# Tuning an antibody interface against NapD

Target, the chaperone NapD from Gammaproteobacteria: MSLPEAHISSLLVQVSPEHLSQTQELILEFKEAEIYGVSEVGKIVVVLETQTEGFISDIIGKISDMPGVLGATMVYHQIDSEPTESAESTNLPPYKKECVSEEQV

Starting antibody Fv: VH: EVQLVESGGGLVQPDGSLRLSCAVSGYTNFEYRVLNWIRQTPGKGLEWVASVQPYDDKYYNPSVKGRITISRDGSKNTFYLQMNSLRAEDTAVYYCAKSRKLRSSNPFDVWGQGTLVTVSS VL: DIQLTQSPSSLSASVGDRVTITCRASKSIRSFFGNYLNWYQQKPGRAPKLLIYAASNLQSGVPSRFSGSGSGTHFTLTISSLQPEDFATYYCQQGRYPPYTFGQGTKVEIK

Folding the sequences together gives this model.
Amino acid sequence: MSLPEAHISSLLVQVSPEHLSQTQELILEFKEAEIYGVSEVGKIVVVLETQTEGFISDIIGKISDMPGVLGATMVYHQIDSEPTESAESTNLPPYKKECVSEEQV
Amino acid sequence: EVQLVESGGGLVQPDGSLRLSCAVSGYTNFEYRVLNWIRQTPGKGLEWVASVQPYDDKYYNPSVKGRITISRDGSKNTFYLQMNSLRAEDTAVYYCAKSRKLRSSNPFDVWGQGTLVTVSS
Amino acid sequence: DIQLTQSPSSLSASVGDRVTITCRASKSIRSFFGNYLNWYQQKPGRAPKLLIYAASNLQSGVPSRFSGSGSGTHFTLTISSLQPEDFATYYCQQGRYPPYTFGQGTKVEIK
Repeated sequence: MSLPEAHISSLLVQVSPEHLSQTQELILEFKEAEIYGVSEVGKIVVVLETQTEGFISDIIGKISDMPGVLGATMVYHQIDSEPTESAESTNLPPYKKECVSEEQV
Repeated sequence: EVQLVESGGGLVQPDGSLRLSCAVSGYTNFEYRVLNWIRQTPGKGLEWVASVQPYDDKYYNPSVKGRITISRDGSKNTFYLQMNSLRAEDTAVYYCAKSRKLRSSNPFDVWGQGTLVTVSS
Repeated sequence: DIQLTQSPSSLSASVGDRVTITCRASKSIRSFFGNYLNWYQQKPGRAPKLLIYAASNLQSGVPSRFSGSGSGTHFTLTISSLQPEDFATYYCQQGRYPPYTFGQGTKVEIK
């Protein structure tokens, strides 16, 4: 029996501005997702915590199919083979409305 | 404002079947929405039964796996719980409840009023 | 499965009392995003009502006399000054690991 894994991913979701509020609501229907940044021009930073890499691709596809979504791209992926309870890793940007950077973490 | 109304409860014999309904108002984009069924036995606590996730991914409590199916019908704004091979321990008040990610927790933030299912012996 | 154990199972209190209820999880329910612990109030014949989400966040419309704290496996719900409408049963609930589970409940009764 292998140890459980945790996959932490960041997505950049581009959405038309008129769908920005609706898309945030729909993303938060996913239990794996949290929103870490939003811009008024239609960029949403989504962080996922999943058990497998396959779930990441599946969720990206589902977000990409949402009304008004122009694209969803994984911009960071980390596998934690010994998941801890702490989210104190600094590999992801802090949560702010406009704080999300396209920089490497 | 999202509102949930359960129906379809009643008296049923062991090994019988019953379909519960959860009528939803105040939603748009029905195919993306999460819904949960939670049951409560008299004098006992609460038990999560099943959920349907965006794009119809489905999760079940192992205690009911194989006997219960959750589904949705977007044309009727309704979620269903199909219950088969019913047993005395399935006697409970059944609630439908909405959840979504709130910060870090997935709470059940809107509940229906419940519908009683009684499995007679 | 994650077991949630509440303490006490019941208590009697007077209006104005400070009430503290604890919830212990058999395994940490903290993730990358934080603590997956929620608190509900239920009155007889009614559905549960969300009070606190993510251990410490007050749900909209819930009076500020309710507060939550804790992390990992130990959590506390506090009512700072008990009011007549607060006599009810309180449940903790974890949303981290399916099957999602509830504590056994704490009944708060008038003394």

Binder residues are labelled HC (heavy chain) or LC (light chain), and unlabelled residues belong to NapD. Numbering runs sequentially along each chain and follows no antibody scheme. All structures and binding changes here were predicted by computation, not observed.

In the starting model, the heavy chain lay across the helical residues E25, L26, E29 and K62 and the loop containing F30 and K31. The light chain covered strand residues including I8, Y36, V47 and E49.

## 1. HC V34I/LC F33L

HC V34 touched E29 and hydrogen-bonded to it through its own backbone. LC F33, in CDR-L1, covered A33, E34, Y36 and V47 through E49.

The variant's predicted grip on NapD loosened sharply. No reliable pose emerged, so the contacts could not explain the loss.

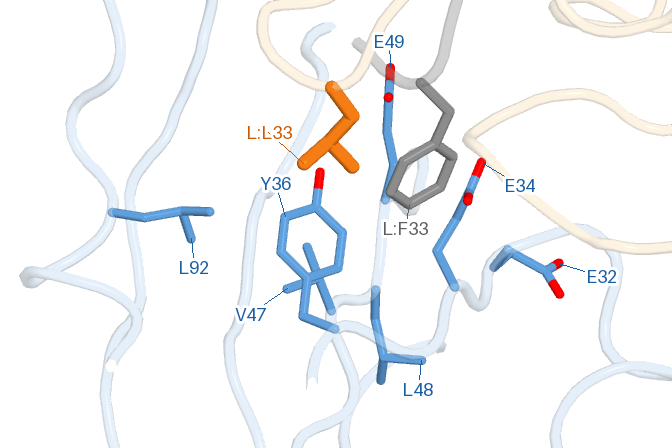
LC F33L, with the old side chain gray, the new one orange and target residues, including Y36, V47 and E49, blue. Dashes in these pictures mark polar contacts in a single prediction; the description keeps to bonds found in a majority of the models.

## 2. HC Y55N/LC S31L/LC Y100K

HC Y55, in CDR-H2, rested against K62 and hydrogen-bonded to its backbone. LC S31 hydrogen-bonded to E49, and LC Y100 grazed K31.

With these substitutions, computed affinity fell steeply. The binder could not be placed confidently. Leucine's side chain cannot hydrogen-bond to E49, which was one possible cause.

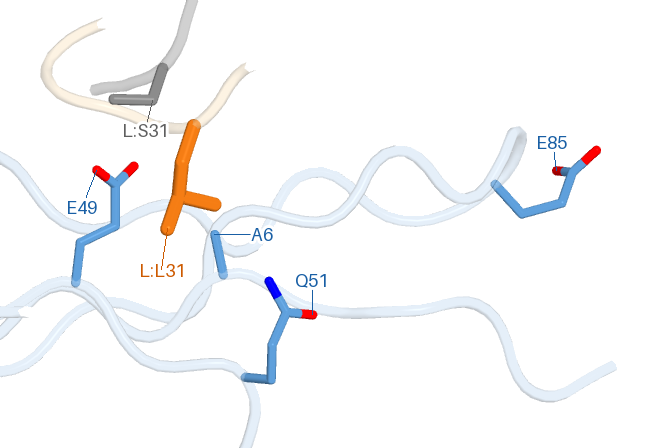
LC S31L near target E49, Q51 and E85.

## 3. HC Y55I/HC D57N/LC Y36K

HC Y55 lay against K62, while HC D57 formed a salt bridge with that lysine but sat near the like-charged D58. LC Y36 brushed K31.

The predicted change in binding was negligible, and the starting design was kept. HC I55 touched F30, D58 and K62, HC N57 grazed target F55, and LC K36 still brushed K31. HC Y32 lost contact with P67. The polar bonds to K62 may have been dispensable, or their loss offset by new packing and reduced repulsion.

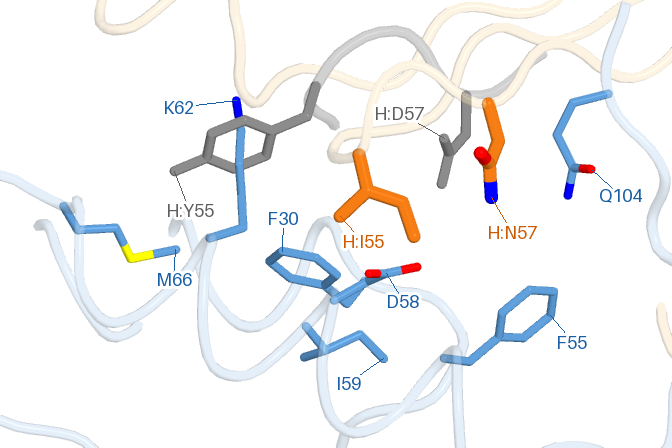
HC Y55I/HC D57N near target F30, F55, D58 and K62.

## 4. HC Y55D/LC F33V/LC Y100Q

Three rings were replaced: HC Y55 on K62, LC F33 on the strands and LC Y100 at the edge of K31.

So modified, the binder was expected to bind far less strongly. Its pose was uncertain, but valine may have been too small to cover the strand surface.

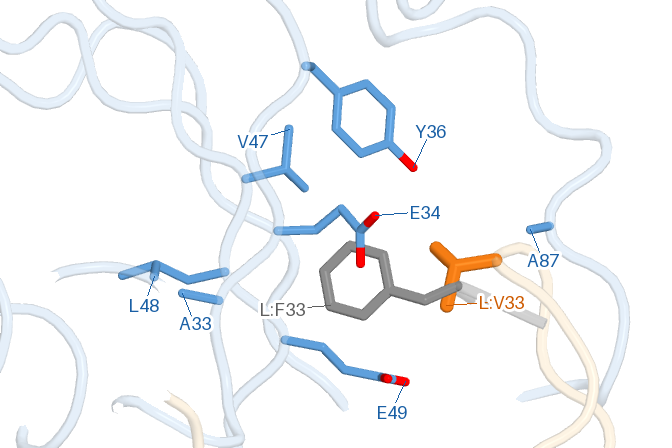
LC F33V, overlaid on the earlier pose, near target Y36, V47 and E49.

## 5. HC Y59F/LC S31V

HC Y59 leaned on K31, and LC S31 offered its hydroxyl to E49.

Modelled binding seemed much weaker than for the best design so far, and no dependable pose was found. Both substitutions removed a hydroxyl. As in step 2, losing the one bonded to E49 was a plausible but unproven cause.

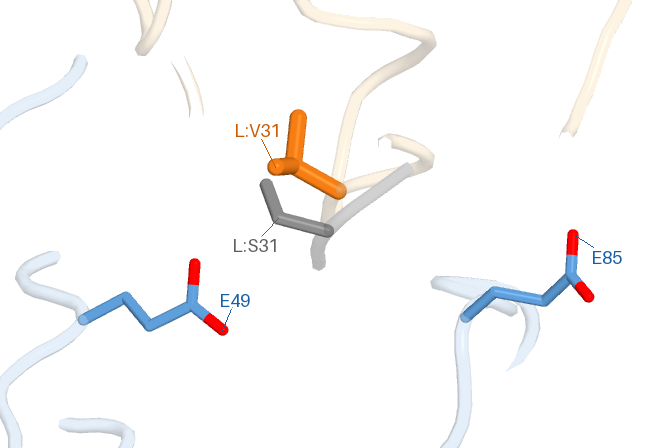
LC S31V, overlaid on the earlier pose, near target E49 and E85.

## 6. HC Y55W/LC F33L

HC Y55 contacted K62, and LC F33 spanned the strands around Y36 and V47.

The computed grip loosened greatly. HC W55 reached F30, K62 and M66, but LC L33 retained only E49, and LC F32 lost L92. The shrunken light-chain footprint suggested that leucine could not stand in for a flat ring, although the tryptophan may also have contributed.

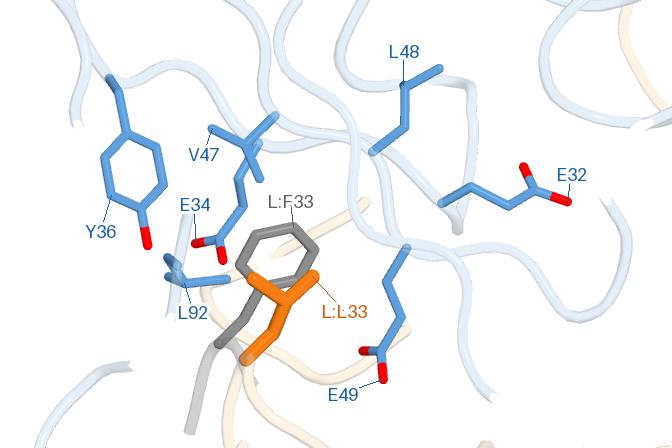
LC F33L near target Y36, V47, E49 and L92.

## 7. HC L35G/HC R100E

HC L35 had no persistent target contact, and HC R100, in CDR-H3, only skimmed L28 and E29.

Predicted affinity fell a long way. Neither new residue held a steady contact. HC R33 gained L26, but HC K101 lost its backbone hydrogen bond to L28 and HC N106 left K31. Glycine may have weakened the loops' support, and glutamate may have been repelled by E29.

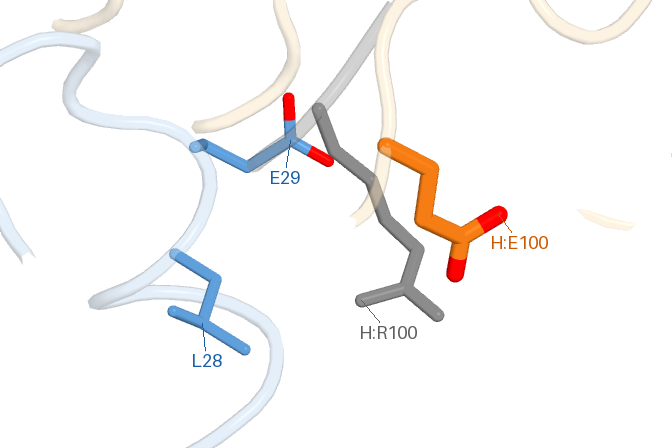
HC R100E near target L28 and E29.

## 8. HC Y55F/HC N106F

HC Y55 both touched K62 and bonded to its backbone. HC N106, in CDR-H3, lay against K31.

The predicted change in binding was an increase, making this the best design so far. HC F55 gave up the hydrogen bond but rested on K62 and D65, while HC F106 covered E29 and K31. LC Y36 now pressed on K31 and bonded to its backbone, and HC R33 reached L26. The rings probably suited the carbon stretches of these charged side chains, though their contributions could not be separated.

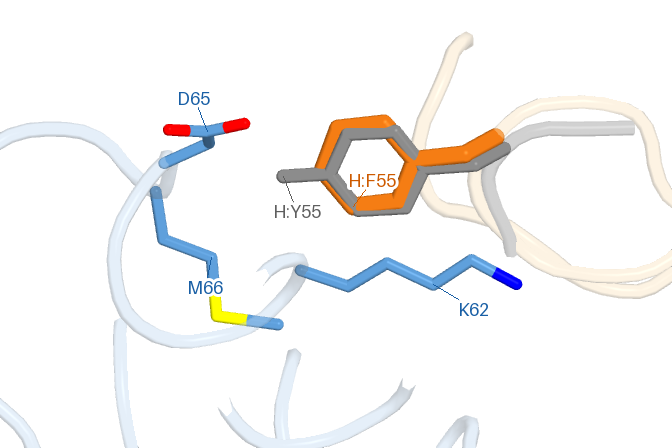
HC Y55F near target K62, D65 and M66.

## 9. HC F55P/LC F32Y

HC F55 sat on K62 and D65. LC F32 touched I8, E49 and T90 through L92, and its backbone bonded to E49.

The resulting binder was expected to bind much less strongly, and it had no trustworthy pose. Proline may have distorted CDR-H2, but the tyrosine could not be ruled out.

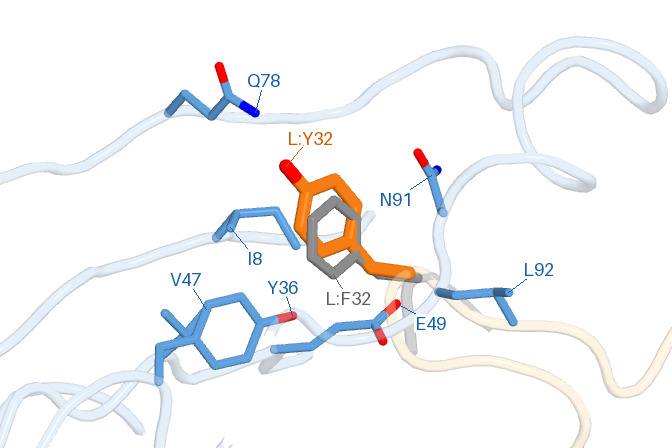
LC F32Y near target I8, E49, N91 and L92.

## 10. HC Y32E/HC R33K/LC S31L

In CDR-H1, HC Y32 lay on L26 and P67, and HC R33 formed salt bridges with E25 and E29. LC S31 bonded to E49.

Predicted binding seemed far weaker than for the best design so far. Without a credible pose, only chemistry offered a reason: glutamate suits a nonpolar patch poorly, lysine bridges two acids less readily than arginine, and leucine lacks serine's hydroxyl.

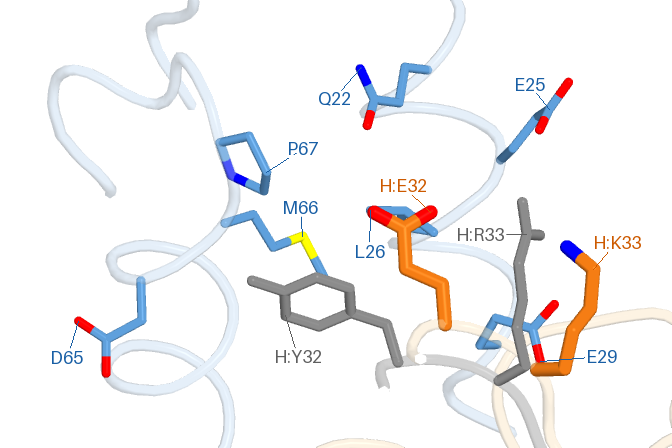
HC Y32E/HC R33K, overlaid on the earlier pose, near target E25, L26, E29 and P67.

## 11. HC N29Y/HC S104G/LC Y100L

HC N29, in CDR-H1, touched Q22 and L26 and hydrogen-bonded to Q22. The HC S104 backbone bonded to E34, and LC Y100 now rested on K31.

The modelled grip tightened, and all three substitutions were carried forward. HC Y29 lost the hydrogen bond but spread across Q22, L26 and P67. HC G104 kept the backbone bond, and LC L100 made no lasting contact. HC K101 traded its hydrogen bond to A33 for packing, and LC R96 no longer sat near the like-charged K31. Broader packing or reduced repulsion could have explained the gain.

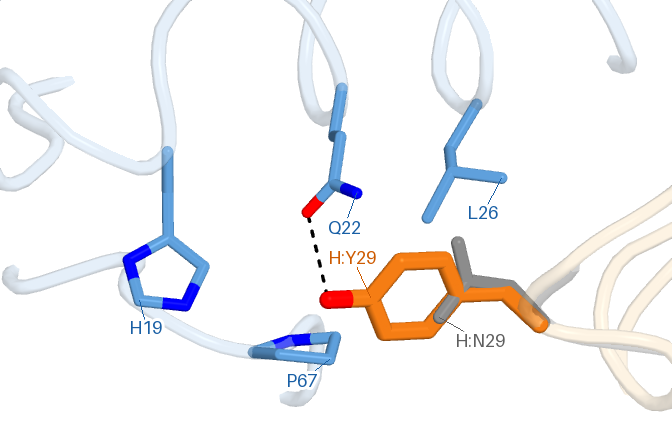
HC N29Y near target Q22, L26 and P67.

## 12. HC Y59R/HC R100K

By now HC Y59 had no stable contact, and HC R100 only grazed L28.

Computed affinity rose, and this became the best design so far. In a shifted pose, HC K100 formed a salt bridge with E98, while HC R59 remained unengaged. New hydrogen bonds joined HC Y27 to E29, HC K101 to the A33 backbone and HC R103 to the P93 backbone. HC K101 lost its L28 bond and A33 packing, and HC R33 left L26. The new polar contacts, and perhaps the extra positive charge, plausibly suited this acidic surface.

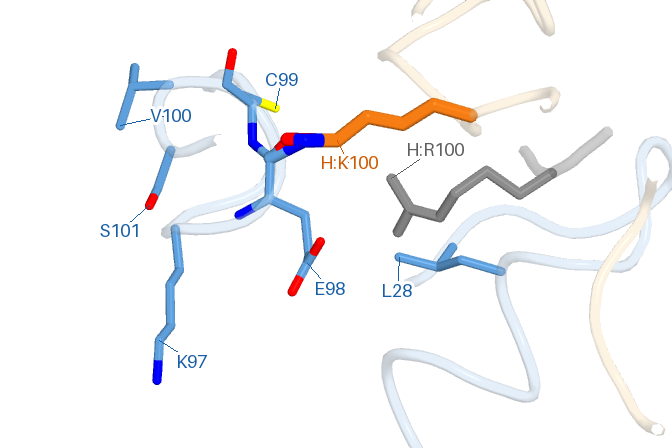
HC R100K near target L28 and E98.

## 13. HC K101G/LC Y97S

HC K101 lay along L28, K31 and E34, bonded to the K31 and A33 backbones, and formed a salt bridge with E34. LC Y97 brushed Q51.

The predicted change in binding was a large decrease. HC G101 merely grazed L28, and LC S97 held no steady contact. The pose moved, gaining some packing elsewhere but separating HC F106 from E29. Losing the lysine's reach and charge was the likelier cause.

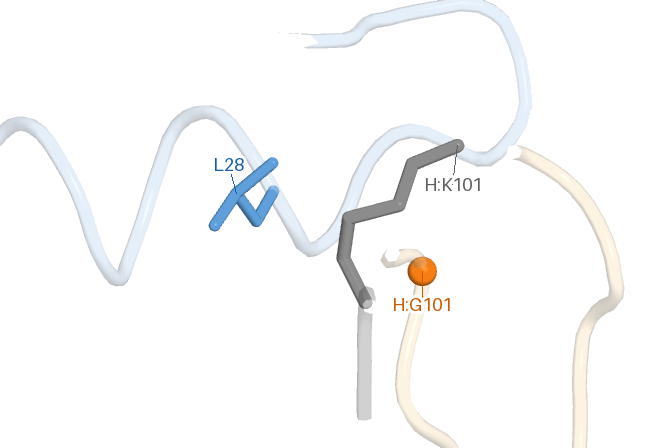
HC K101G near target L28, with the old binder overlaid on the new pose.

## 14. HC L102S/LC F33I

HC L102 lightly touched E34, Y95 and C99. LC F33 covered E34, Y36 and V47 through E49, and its backbone bonded to S89.

With this pair, the binder was expected to bind far less strongly. The pose shifted, leaving LC I33 on E32 through E34 and HC S102 grazing L28. HC R103 lost P93 and Y95, and LC Y36 lost its packing on K31. Again an aliphatic side chain seemed a poor replacement for the ring.

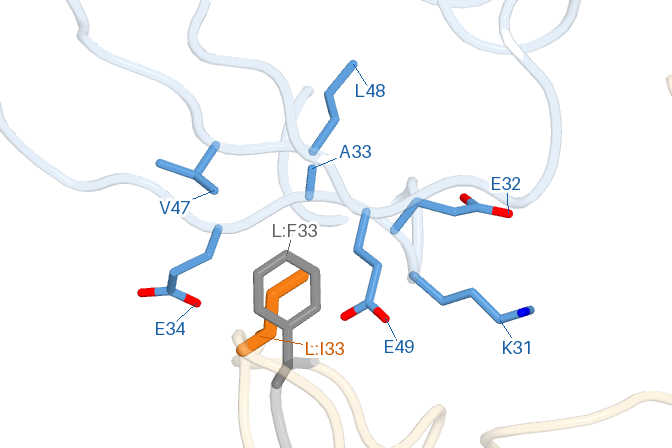
LC F33I near target E32, A33, E34 and V47.

## 15. HC Y32W/LC F32Y/LC Q59W

HC Y32 rested on L26 and P67, and LC F32 on I8 and E49. LC Q59, in CDR-L2, had no regular partner.

Computed binding strength seemed lower than for the best design so far. HC W32 added M66 and LC Y32 added L92 and P93, while LC W59 stayed unengaged. However, the pose moved, HC K101 lost its A33 bond, and HC R103 lost P93 and Y95. The bulkier rings may have gained contact at the expense of CDR-H3.

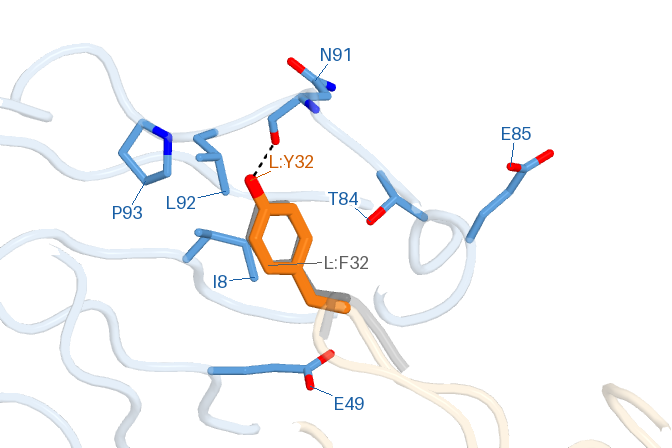
LC F32Y near target I8, E49, L92 and P93.

## 16. HC R33Y/HC D57W

HC R33 paired with E25 and E29, and HC D57 paired with K62 beside D58.

The predicted grip loosened drastically, with no convincing pose. Because the HC D57 charge had been removed without net cost in step 3, the lost arginine or the tryptophan's bulk seemed the better explanation.

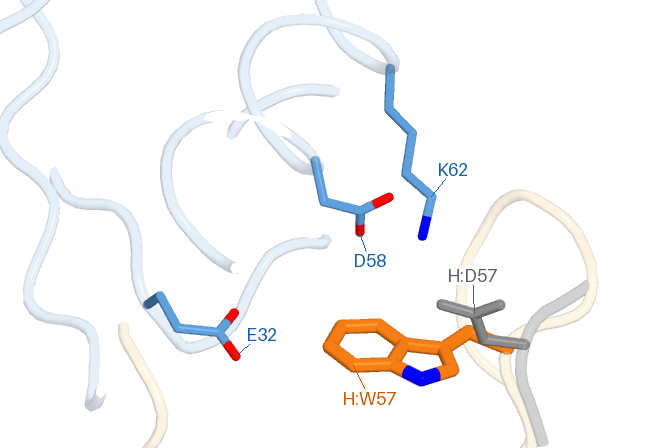
HC D57W, overlaid on the earlier pose, near target E32, D58 and K62.

## 17. LC F33G/LC G34I

LC F33 lay across the strands, while LC G34 just reached T90.

Modelled affinity fell sharply. LC G33 only skimmed E88, and LC I34 found no steady partner. In the altered pose, HC R103 lost its E34 salt bridge and its contacts with P93 and Y95. Removing the ring, restricting the neighbouring backbone, or both probably unseated the binder.

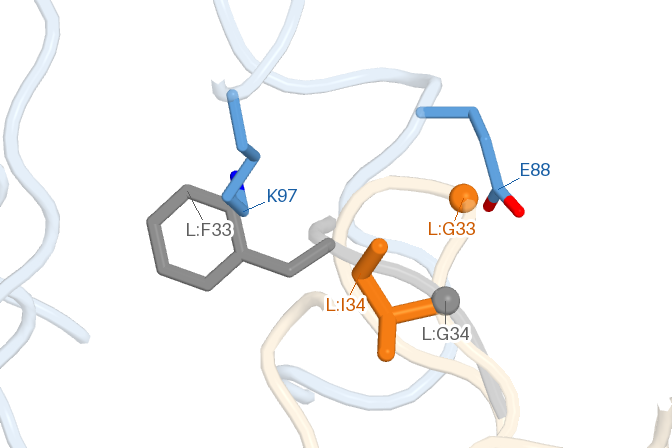
LC F33G/LC G34I near target E88 and K97, with the old binder overlaid on the new pose.

## The final design and what NapD wants

The best design overall came from step 12 and carried HC N29Y/HC Y55F/HC Y59R/HC R100K/HC S104G/HC N106F/LC Y100L. It was predicted to bind far better than the starting design, with a confidently modelled interface.

Final sequence: VH: EVQLVESGGGLVQPDGSLRLSCAVSGYTYFEYRVLNWIRQTPGKGLEWVASVQPFDDKRYNPSVKGRITISRDGSKNTFYLQMNSLRAEDTAVYYCAKSKKLRGSFPFDVWGQGTLVTVSS VL: DIQLTQSPSSLSASVGDRVTITCRASKSIRSFFGNYLNWYQQKPGRAPKLLIYAASNLQSGVPSRFSGSGSGTHFTLTISSLQPEDFATYYCQQGRYPPLTFGQGTKVEIK

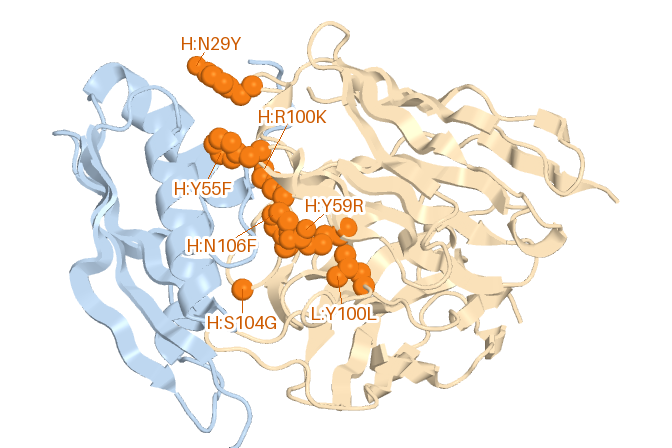
The final complex, with NapD pale blue, the binder pale orange and side chains that differ from the start as orange spheres.

Every step combined substitutions, so preferences at single positions remain inferences. The predictions favored positive side chains facing NapD's glutamates: arginine at HC 33 for E25 and E29, lysine at HC 100 for E98, and HC K101 with HC R103 for E34. They also favored aromatic packing, with tyrosines at HC 29 and HC 32 on L26, and phenylalanines at HC 55 on K62 and HC 106 on E29 and K31. On the strands, they favored keeping LC S31 to bond with E49, followed by LC F32 and LC F33.

The predictions argued against aliphatic residues or glycine at LC 33, nonpolar residues at LC 31, tyrosine at LC 32, glutamate at HC 32 or HC 100, and removal of the HC K101 side chain. Extra bulk was also disfavored when it came with the loss of CDR-H3's hydrogen bonds to the target backbone.